User: The target is the bacterial sulfur carrier protein ThiS: MNIVVNGCERDVPEDVTVADLIKLVGHAPDGRGIAAARNGEVVNRHRWGATAVEEGDRVEILGAVQGG

The starting antibody Fv, numbered sequentially along its heavy (H:) and light (L:) chains, is: VH: EVKLQESGGGLVQPGGSLKLSCATSGFTFSKSRMYWVRQTPEKRLEWVAYITAFEDPTYYPDTVKGRFTISRDNAKNTLYLQMSRLKSEDTAMYYCARVNSSGAADYWGQGTTVTVSS VL: DIVLTQSPSSLSASLGDTITITCHASQNVEKDRSWYQQKPGNIPKLLIYKLSTLYTGVPSRFSGSGSGTGFTLTISSLQPEDIATYYCQQTYAIPFTFGGGTKLEIK

This is the structural model for those sequences.
């Protein structure tokens, strides 16, 4: 399916979750300092793994990509 | 035909460890989200572990967090549950289950029994 | 944690009856609500997901509905094979949780 992540089009598997997208963009697995939104609505941390994305969704993932 | 079969259950003393396996076939395991769900002797259902298709995102309720670890081997179509520091309240039938797009468990294994007793 | 309070805990009904089982969530869980059937001696089976979508092969006499914090499973024209324990579940937020179950007996 085709979605937009941080303004860039991506082709991702069906049934991908917000948690999977956070991993794909290179954020730390524990998710510290990460914020996510789907179609303009915040997705809280306890819902990241529970939120499957759909065709045409716009997902914004913000946070430190290079923790050191 | 989708098949899930758990194994590795048994009798274990409190504080002990046990590793459960779930052999799968009949679907693309590597693209499926998976649960472990247990059923207590009182017949209550409790979700105890969740893994996405990407292997790294894993989730647990506080009752087992730090003691249980879910993992998968996509090459072998097998799901695992490593259980440590087992307590009497962990006594249950343990099921592996496939997760559909809504988060519901649409296929369940036959279960394997874990008994934690002195 | 989202608590699901299921009622009644047990009920007895006659063949052909229509019965309703209720699940109350401690907060709104949108459409991430499902129902399972576990017949005596058997494993659980999915009946309904996304609040009201029947799983493949489930008879149309089963239906799900609800809004806000309440949702229900309705079984019409009760059949002998409907003897089971029924569980609700939410998958809106981790940790995922189940209701306590409703044991259905048929006279």
């Amino acid at each position: 399916m085709n979605i937009v992540v941080n303004g860039c089009e991506r082709d991702v598997p069906e049934d991908v979750t917000v948690a999977d997208l956070i991993k794909l963009v290179g954020h730390a697995p524990d998710g510290r300092g990460i914020a996510a939104a789907r179609n303009g609505e915040v997705v809280n941390r306890h819902r990241w793994g529970a939120t499957a994305v759909e065709e045409g969704d716009r997902v914004e993932i913000l946070g430190a990509v290079q923790g050191g | 035909e989708v098949k899930l079969q758990e194994s590795g259950g048994g009798l274990v003393q409190p504080g002990g460890s046990l590793k459960l396996s779930c052999a799968t076939s009949g679907f693309t395991f590597s693209k499926s989200r998976m649960y472990w769900v247990r059923q207590t002797p009182e017949k209550r259902l409790e979700w105890v572990a969740y893994i996405t298709a990407f292997e790294d995102p894993t989730y647990y309720p506080d009752t087992v967090k730090g003691r249980f670890t879910i993992s998968r081997d996509n090459a072998k179509n097998t799901l695992y549950l490593q259980m440590s520091r087992l307590k009497s309240e962990d006594t249950a039938m343990y099921y592996c289950a496939r997760v559909n797009s809504s988060g519901a468990a649409d296929y369940w294994g036959q279960g394997t029994t874990v008994t934690v007793s002195s | 944690d989202i608590v699901l309070t299921q009622s009644p805990s047990s009920l007895s009904a006659s063949l052909g009856d229509t019965i309703t089982i209720t699940c109350h969530a401690s907060q709104n869980v949108e459409k991430d609500r499902s129902w399972y059937q576990q017949k005596p001696g058997n494993i659980p089976k999915l009946l309904i997901y996304k609040l009201s979508t029947l799983y493949t092969g489930v008879p149309s006499r089963f239906s799900g509905s609800g809004s806000g914090t309440g949702f229900t499973l309705t079984i019409s024209s009760l059949q002998p094979e409907d003897i089971a324990t029924y569980y609700c579940q939410q998958t809106y937020a981790i940790p995922f949780t189940f209701g306590g179950g409703t044991k259905l007996e048929i006279k």

Every structure here, and every gain, loss or tie, is computed rather than measured.

Where does lysine in place of L:Tyr92 land relative to the starting design?

Expert: Far below it in the predictions. In CDR-L3, the tyrosine lies against target Arg47 and hydrogen-bonds to it through its backbone. With lysine, no reliable complex emerges, perhaps because two positive charges meet.

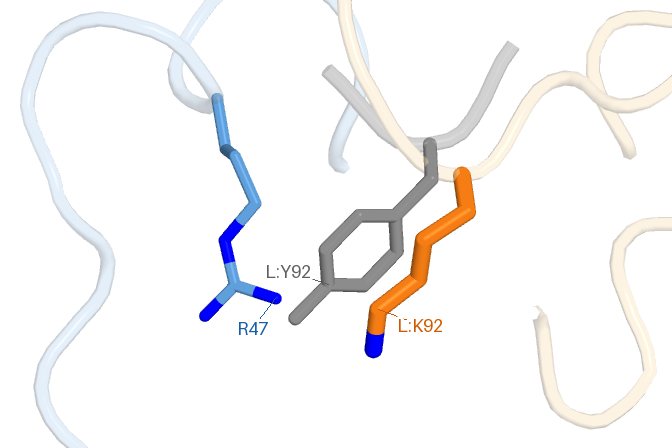
Lysine in place of L:Tyr92 near target Arg47, with the old side chain gray, the new one orange and the target's residues blue. These views use one predicted model apiece and draw its polar contacts as dashes; the text counts only contacts that most of the models share.

User: What does tyrosine in place of H:Ser32 do to binding?

Expert: Predicted binding is essentially unchanged. This CDR-H1 serine has no consistent target contact, and the larger tyrosine only grazes target Asp15.

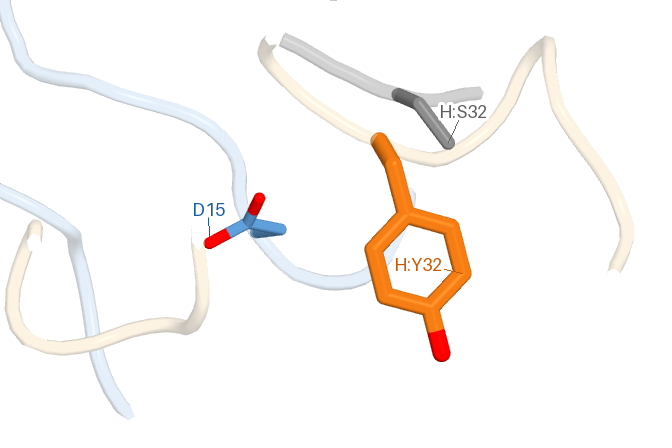
Tyrosine in place of H:Ser32, with target Asp15.

User: Is asparagine in place of H:Ser101 a stronger binder, a weaker one, or neither?

Expert: Neither, by prediction. Both small polar residues merely brush target Asp15 and Ala52 from CDR-H3. The starting design remains the current lead.

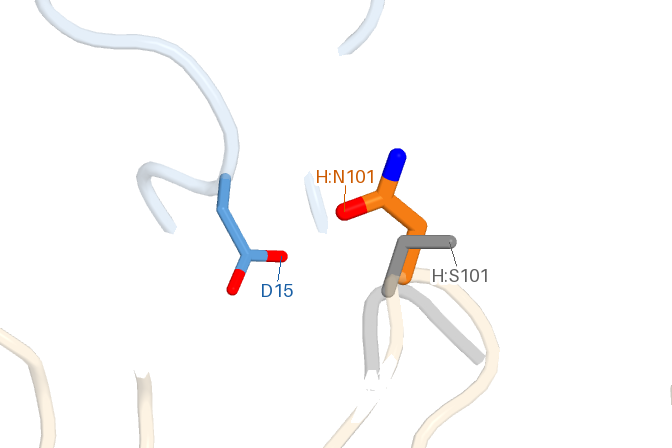
Asparagine in place of H:Ser101, with target Asp15.

User: Where does lysine in place of H:Thr52 rank?

Expert: Far below the current lead in the predictions. The CDR-H2 threonine hydrogen-bonds to target Asp20. Lysine might seem a natural partner for that acid, but the complex becomes uncertain, suggesting its long chain does not fit.

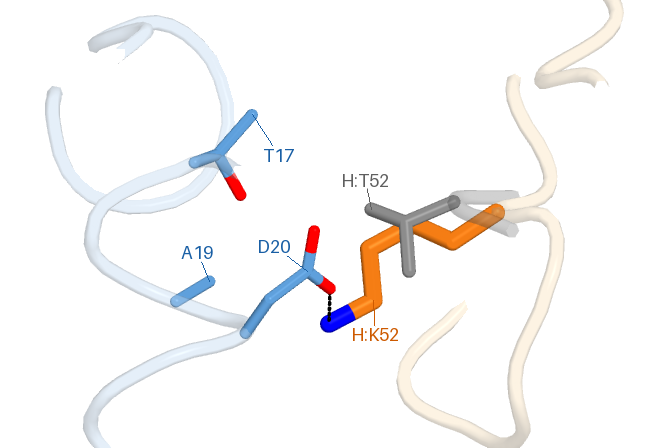
Lysine in place of H:Thr52, with target Thr17, Ala19 and Asp20.

User: How does histidine in place of L:Ile94 affect binding?

Expert: Predicted binding becomes much weaker. This CDR-L3 isoleucine rests against target Gly49 and forms a backbone-to-backbone hydrogen bond with target His46. Histidine yields no dependable binding mode; its polar ring may disturb that close approach.

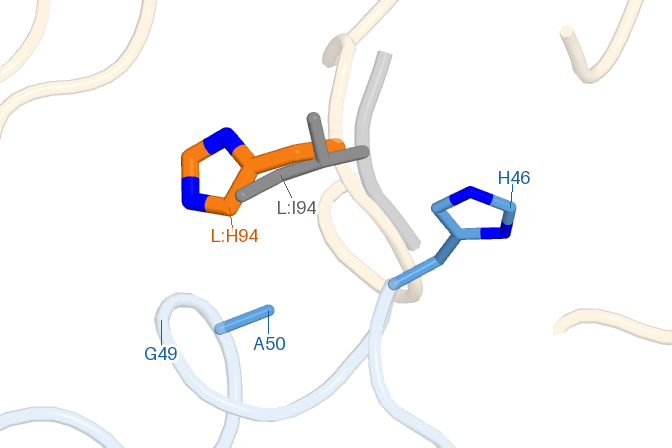
Histidine in place of L:Ile94, with target His46, Gly49 and Ala50.

User: How would you class tryptophan in place of H:Tyr59?

Expert: As a stronger predicted binder, and it becomes the current lead. The CDR-H2 tyrosine covers target Gly49, while tryptophan also reaches target Ala19. Such small residues plausibly leave room for a broad ring to lie close.

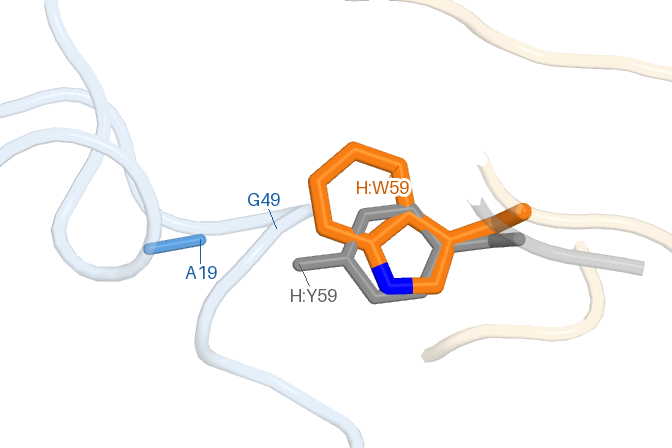
Tryptophan in place of H:Tyr59, with target Ala19 and Gly49.

User: Where does methionine in place of L:Tyr92 fall?

Expert: Far below the current lead, as modelled, with no trustworthy arrangement to replace tyrosine's hold on target Arg47. Methionine is neutral, so repulsion alone is unlikely to explain this position. The missing ring may matter, since aromatic faces stack well with arginine.

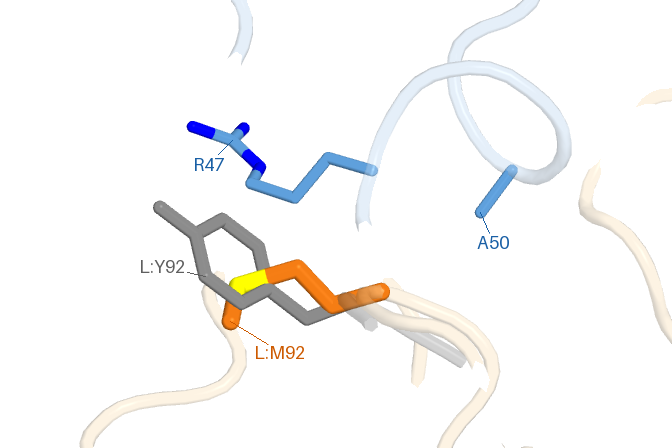
Methionine in place of L:Tyr92, with target Arg47 and Ala50.

User: What follows from leucine in place of H:Trp59 together with lysine in place of H:Ser101?

Expert: Much weaker predicted binding, and no convincing complex. Leucine removes the ring covering target Ala19 and Gly49, while lysine adds length and charge where serine skimmed target Asp15 and Ala52. Either or both could be responsible.

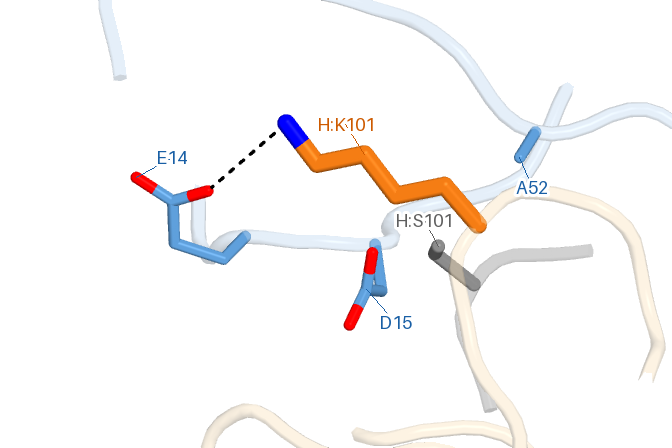
Lysine in place of H:Ser101, with target Glu14, Asp15 and Ala52.

User: Stronger, weaker or unchanged with valine in place of H:Pro57?

Expert: Much stronger, by prediction, making this the current lead. Proline only grazes target Asp20, whereas valine nestles against target Ala19 and Lys23.

Its CDR-H2 neighbors change partners too. H:Phe54 gains target Pro13, and H:Glu55 meets target Asp20, adding a backbone hydrogen bond. H:Asp56 loses its contact and salt bridge with target Lys23. Removing the rigid proline may let the loop settle into a fit worth more than that charge pair.

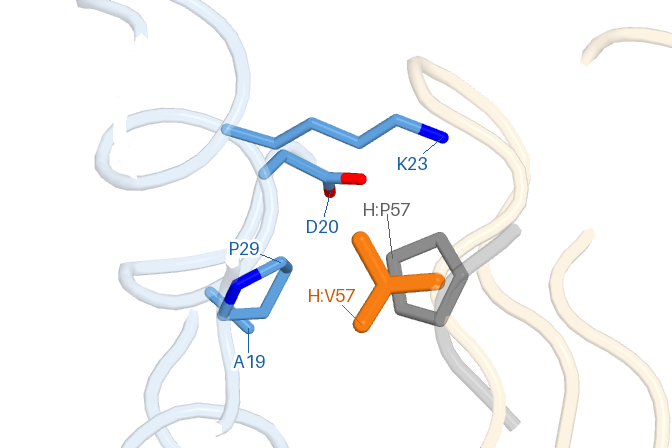
Valine in place of H:Pro57, with target Ala19, Asp20, Lys23 and Pro29.

User: Where does methionine in place of H:Glu55, plus tyrosine in place of H:Trp59, land?

Expert: Above the current lead in the predictions, so both changes carry forward. Methionine keeps glutamate's contacts and backbone hydrogen bonds with target Asp20 and Lys23, and also reaches target Leu24. A neutral, greasy chain plausibly suits a spot beside an acid and a leucine.

Tyrosine still covers target Ala19 and Gly49 but gives up a contact that tryptophan by now makes with target Trp48. In CDR-H1, H:Arg33 gains target Asp15. Neither change can take the credit alone.

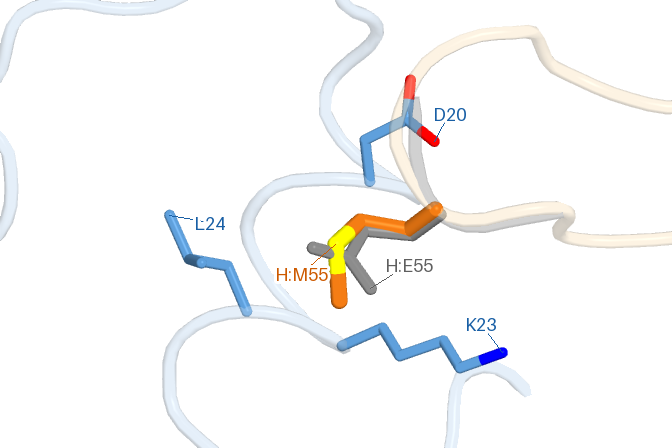
Methionine in place of H:Glu55, with target Asp20, Lys23 and Leu24.

User: In this altered loop, what effect does lysine in place of H:Thr52 have?

Expert: Predicted binding again becomes much weaker. Threonine now both hydrogen-bonds to target Asp20 and sits against it, while lysine leaves the complex unresolved. Fit seems to matter more here than opposite charge.

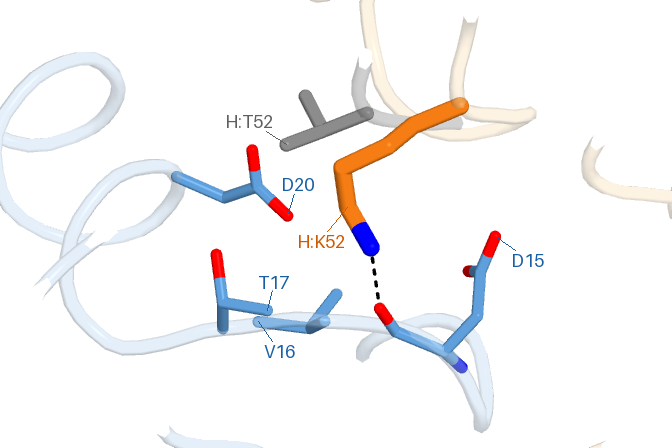
Lysine in place of H:Thr52, with target Asp15, Val16, Thr17 and Asp20.

User: How would you sort histidine in place of H:Tyr50 with isoleucine in place of H:Val57?

Expert: As a weaker predicted binder. The CDR-H2 tyrosine lies against target Gly49 and hydrogen-bonds to its backbone; the shorter histidine hardly reaches it. Isoleucine retains target Ala19 and Lys23 but trades Pro29 for Asp20, and H:Met55 loses target Leu24. The lost hydrogen bond may contribute, though the changes cannot be separated.

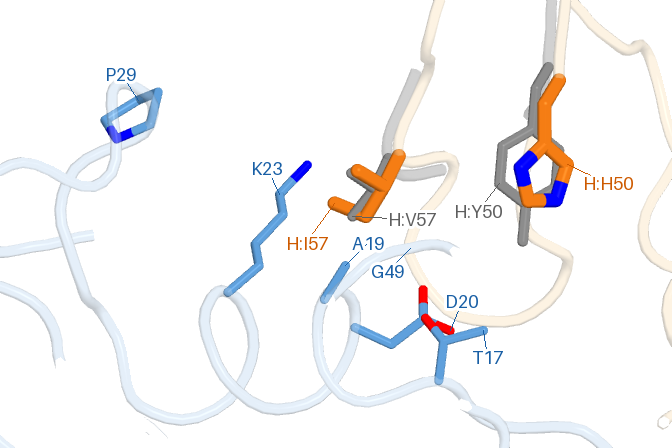
Histidine in place of H:Tyr50 and isoleucine in place of H:Val57, with target Thr17, Ala19, Asp20, Lys23, Pro29 and Gly49.

User: Where does histidine in place of L:Tyr92 stand?

Expert: About on par with the current lead in the predictions, so tyrosine stays. Histidine preserves the contact and backbone hydrogen bond with target Arg47 and adds further hydrogen bonding, without evident benefit. This supports the idea that a flat ring is what counts.

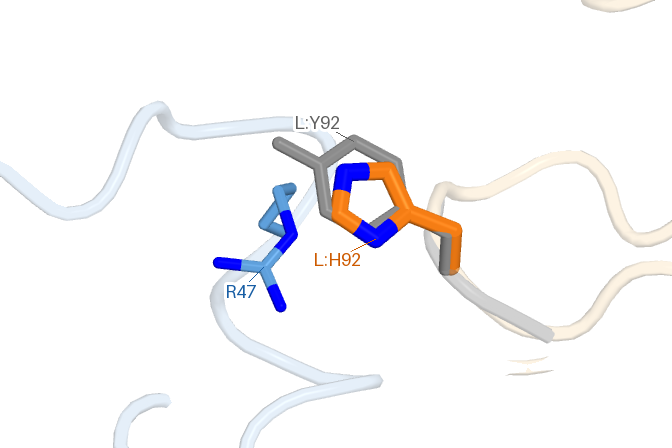
Histidine in place of L:Tyr92, with target Arg47.

User: What does histidine in place of L:Asp32 mean for binding?

Expert: Predicted binding stays about the same, and the change is not kept. The CDR-L1 aspartate forms a salt bridge with target Arg47, while histidine only brushes target Arg47 and Ala50. That bridge appears dispensable.

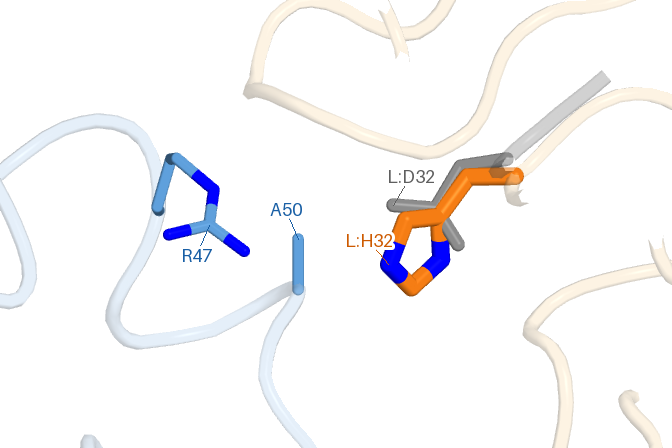
Histidine in place of L:Asp32, with target Arg47 and Ala50.

User: Is alanine in place of H:Thr52, with leucine in place of L:Tyr92, stronger, weaker or the same?

Expert: Much weaker, by prediction. Alanine has no hydroxyl for target Asp20 and only skims it and target Thr17. Leucine still touches target Arg47 but loses the backbone hydrogen bond, and that arginine's salt bridge moves from L:Asp32 to L:Glu30. Both sites lose hydrogen bonding, so either could drive the drop.

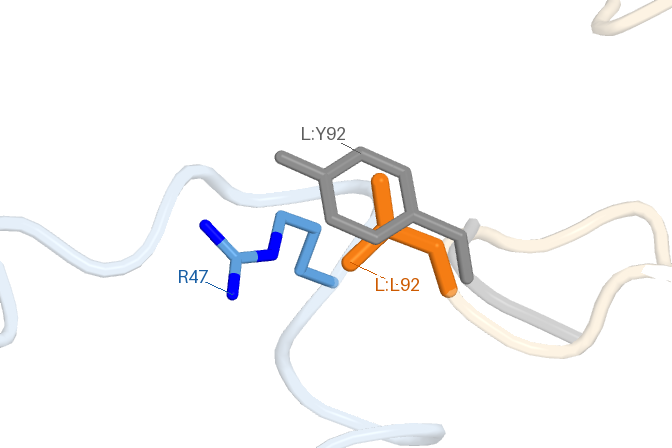
Leucine in place of L:Tyr92, with target Arg47.

User: Where does valine in place of H:Tyr59, with methionine in place of L:Tyr92, rank?

Expert: Below the current lead in the predictions. Valine loses tyrosine's contacts with target Ala19 and Gly49. Methionine touches target Arg47 without the backbone hydrogen bond, the salt bridge again shifts from L:Asp32 to L:Glu30, and L:Ile94 slips off target Gly49. The contacts do not explain why this drop is milder than methionine's alone in an earlier design.

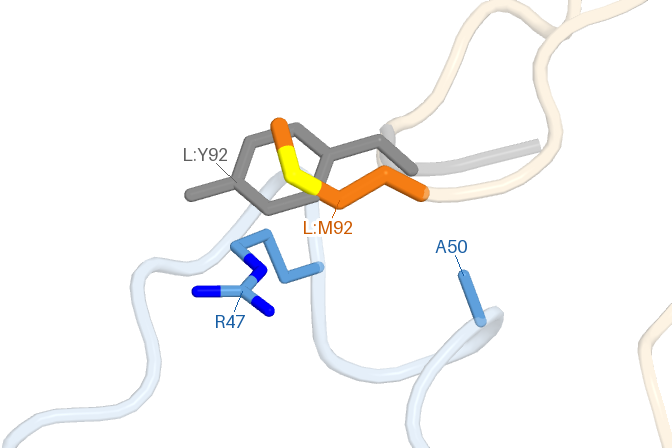
Methionine in place of L:Tyr92, with target Arg47 and Ala50.

User: Which design is best overall?

Expert: The one with methionine in place of H:Glu55 and valine in place of H:Pro57. It is predicted to bind far better than the start, with a confidently modelled interface.

Its sequence is: VH: EVKLQESGGGLVQPGGSLKLSCATSGFTFSKSRMYWVRQTPEKRLEWVAYITAFMDVTYYPDTVKGRFTISRDNAKNTLYLQMSRLKSEDTAMYYCARVNSSGAADYWGQGTTVTVSS VL: DIVLTQSPSSLSASLGDTITITCHASQNVEKDRSWYQQKPGNIPKLLIYKLSTLYTGVPSRFSGSGSGTGFTLTISSLQPEDIATYYCQQTYAIPFTFGGGTKLEIK

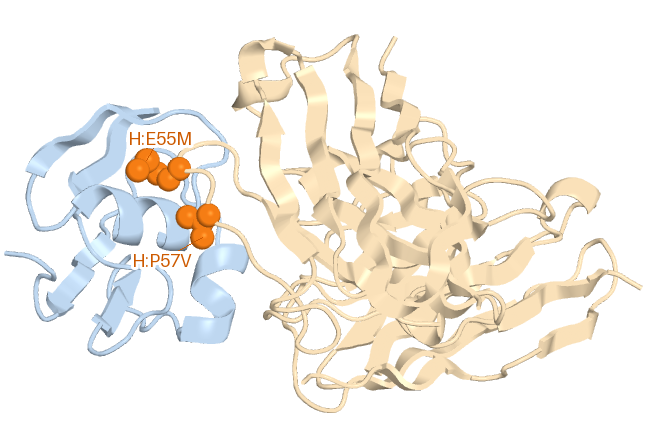
The whole final complex, with the target pale blue, the binder pale orange and side chains that differ from the start as orange spheres.

User: What does this target want from a binder?

Expert: The predictions favor nonpolar side chains from CDR-H2 along the target helix bearing Ala19, Asp20, Lys23 and Leu24. H:Val57 gives the clearest gain, alongside H:Phe54 and H:Met55, while the small hydroxyl-bearing H:Thr52 engages target Asp20. Nearby, H:Arg33 forms a salt bridge with target Asp15.

Around target His46 to Ala50, they favor rings and backbone hydrogen bonds: H:Tyr50 and tyrosine or tryptophan at H:59 over Gly49, tyrosine or histidine at L:92 against Arg47, L:Ile94 beside His46, and L:Phe96 on Ala50.

They argue against lysine at H:52, lysine or methionine at L:92, histidine at L:94 and proline at H:57. Leucine or valine at H:59 looks unfavorable too, though only in paired changes. The single changes at H:32, H:101 and L:32 make little predicted difference, and close fit appears to count for more than salt bridges.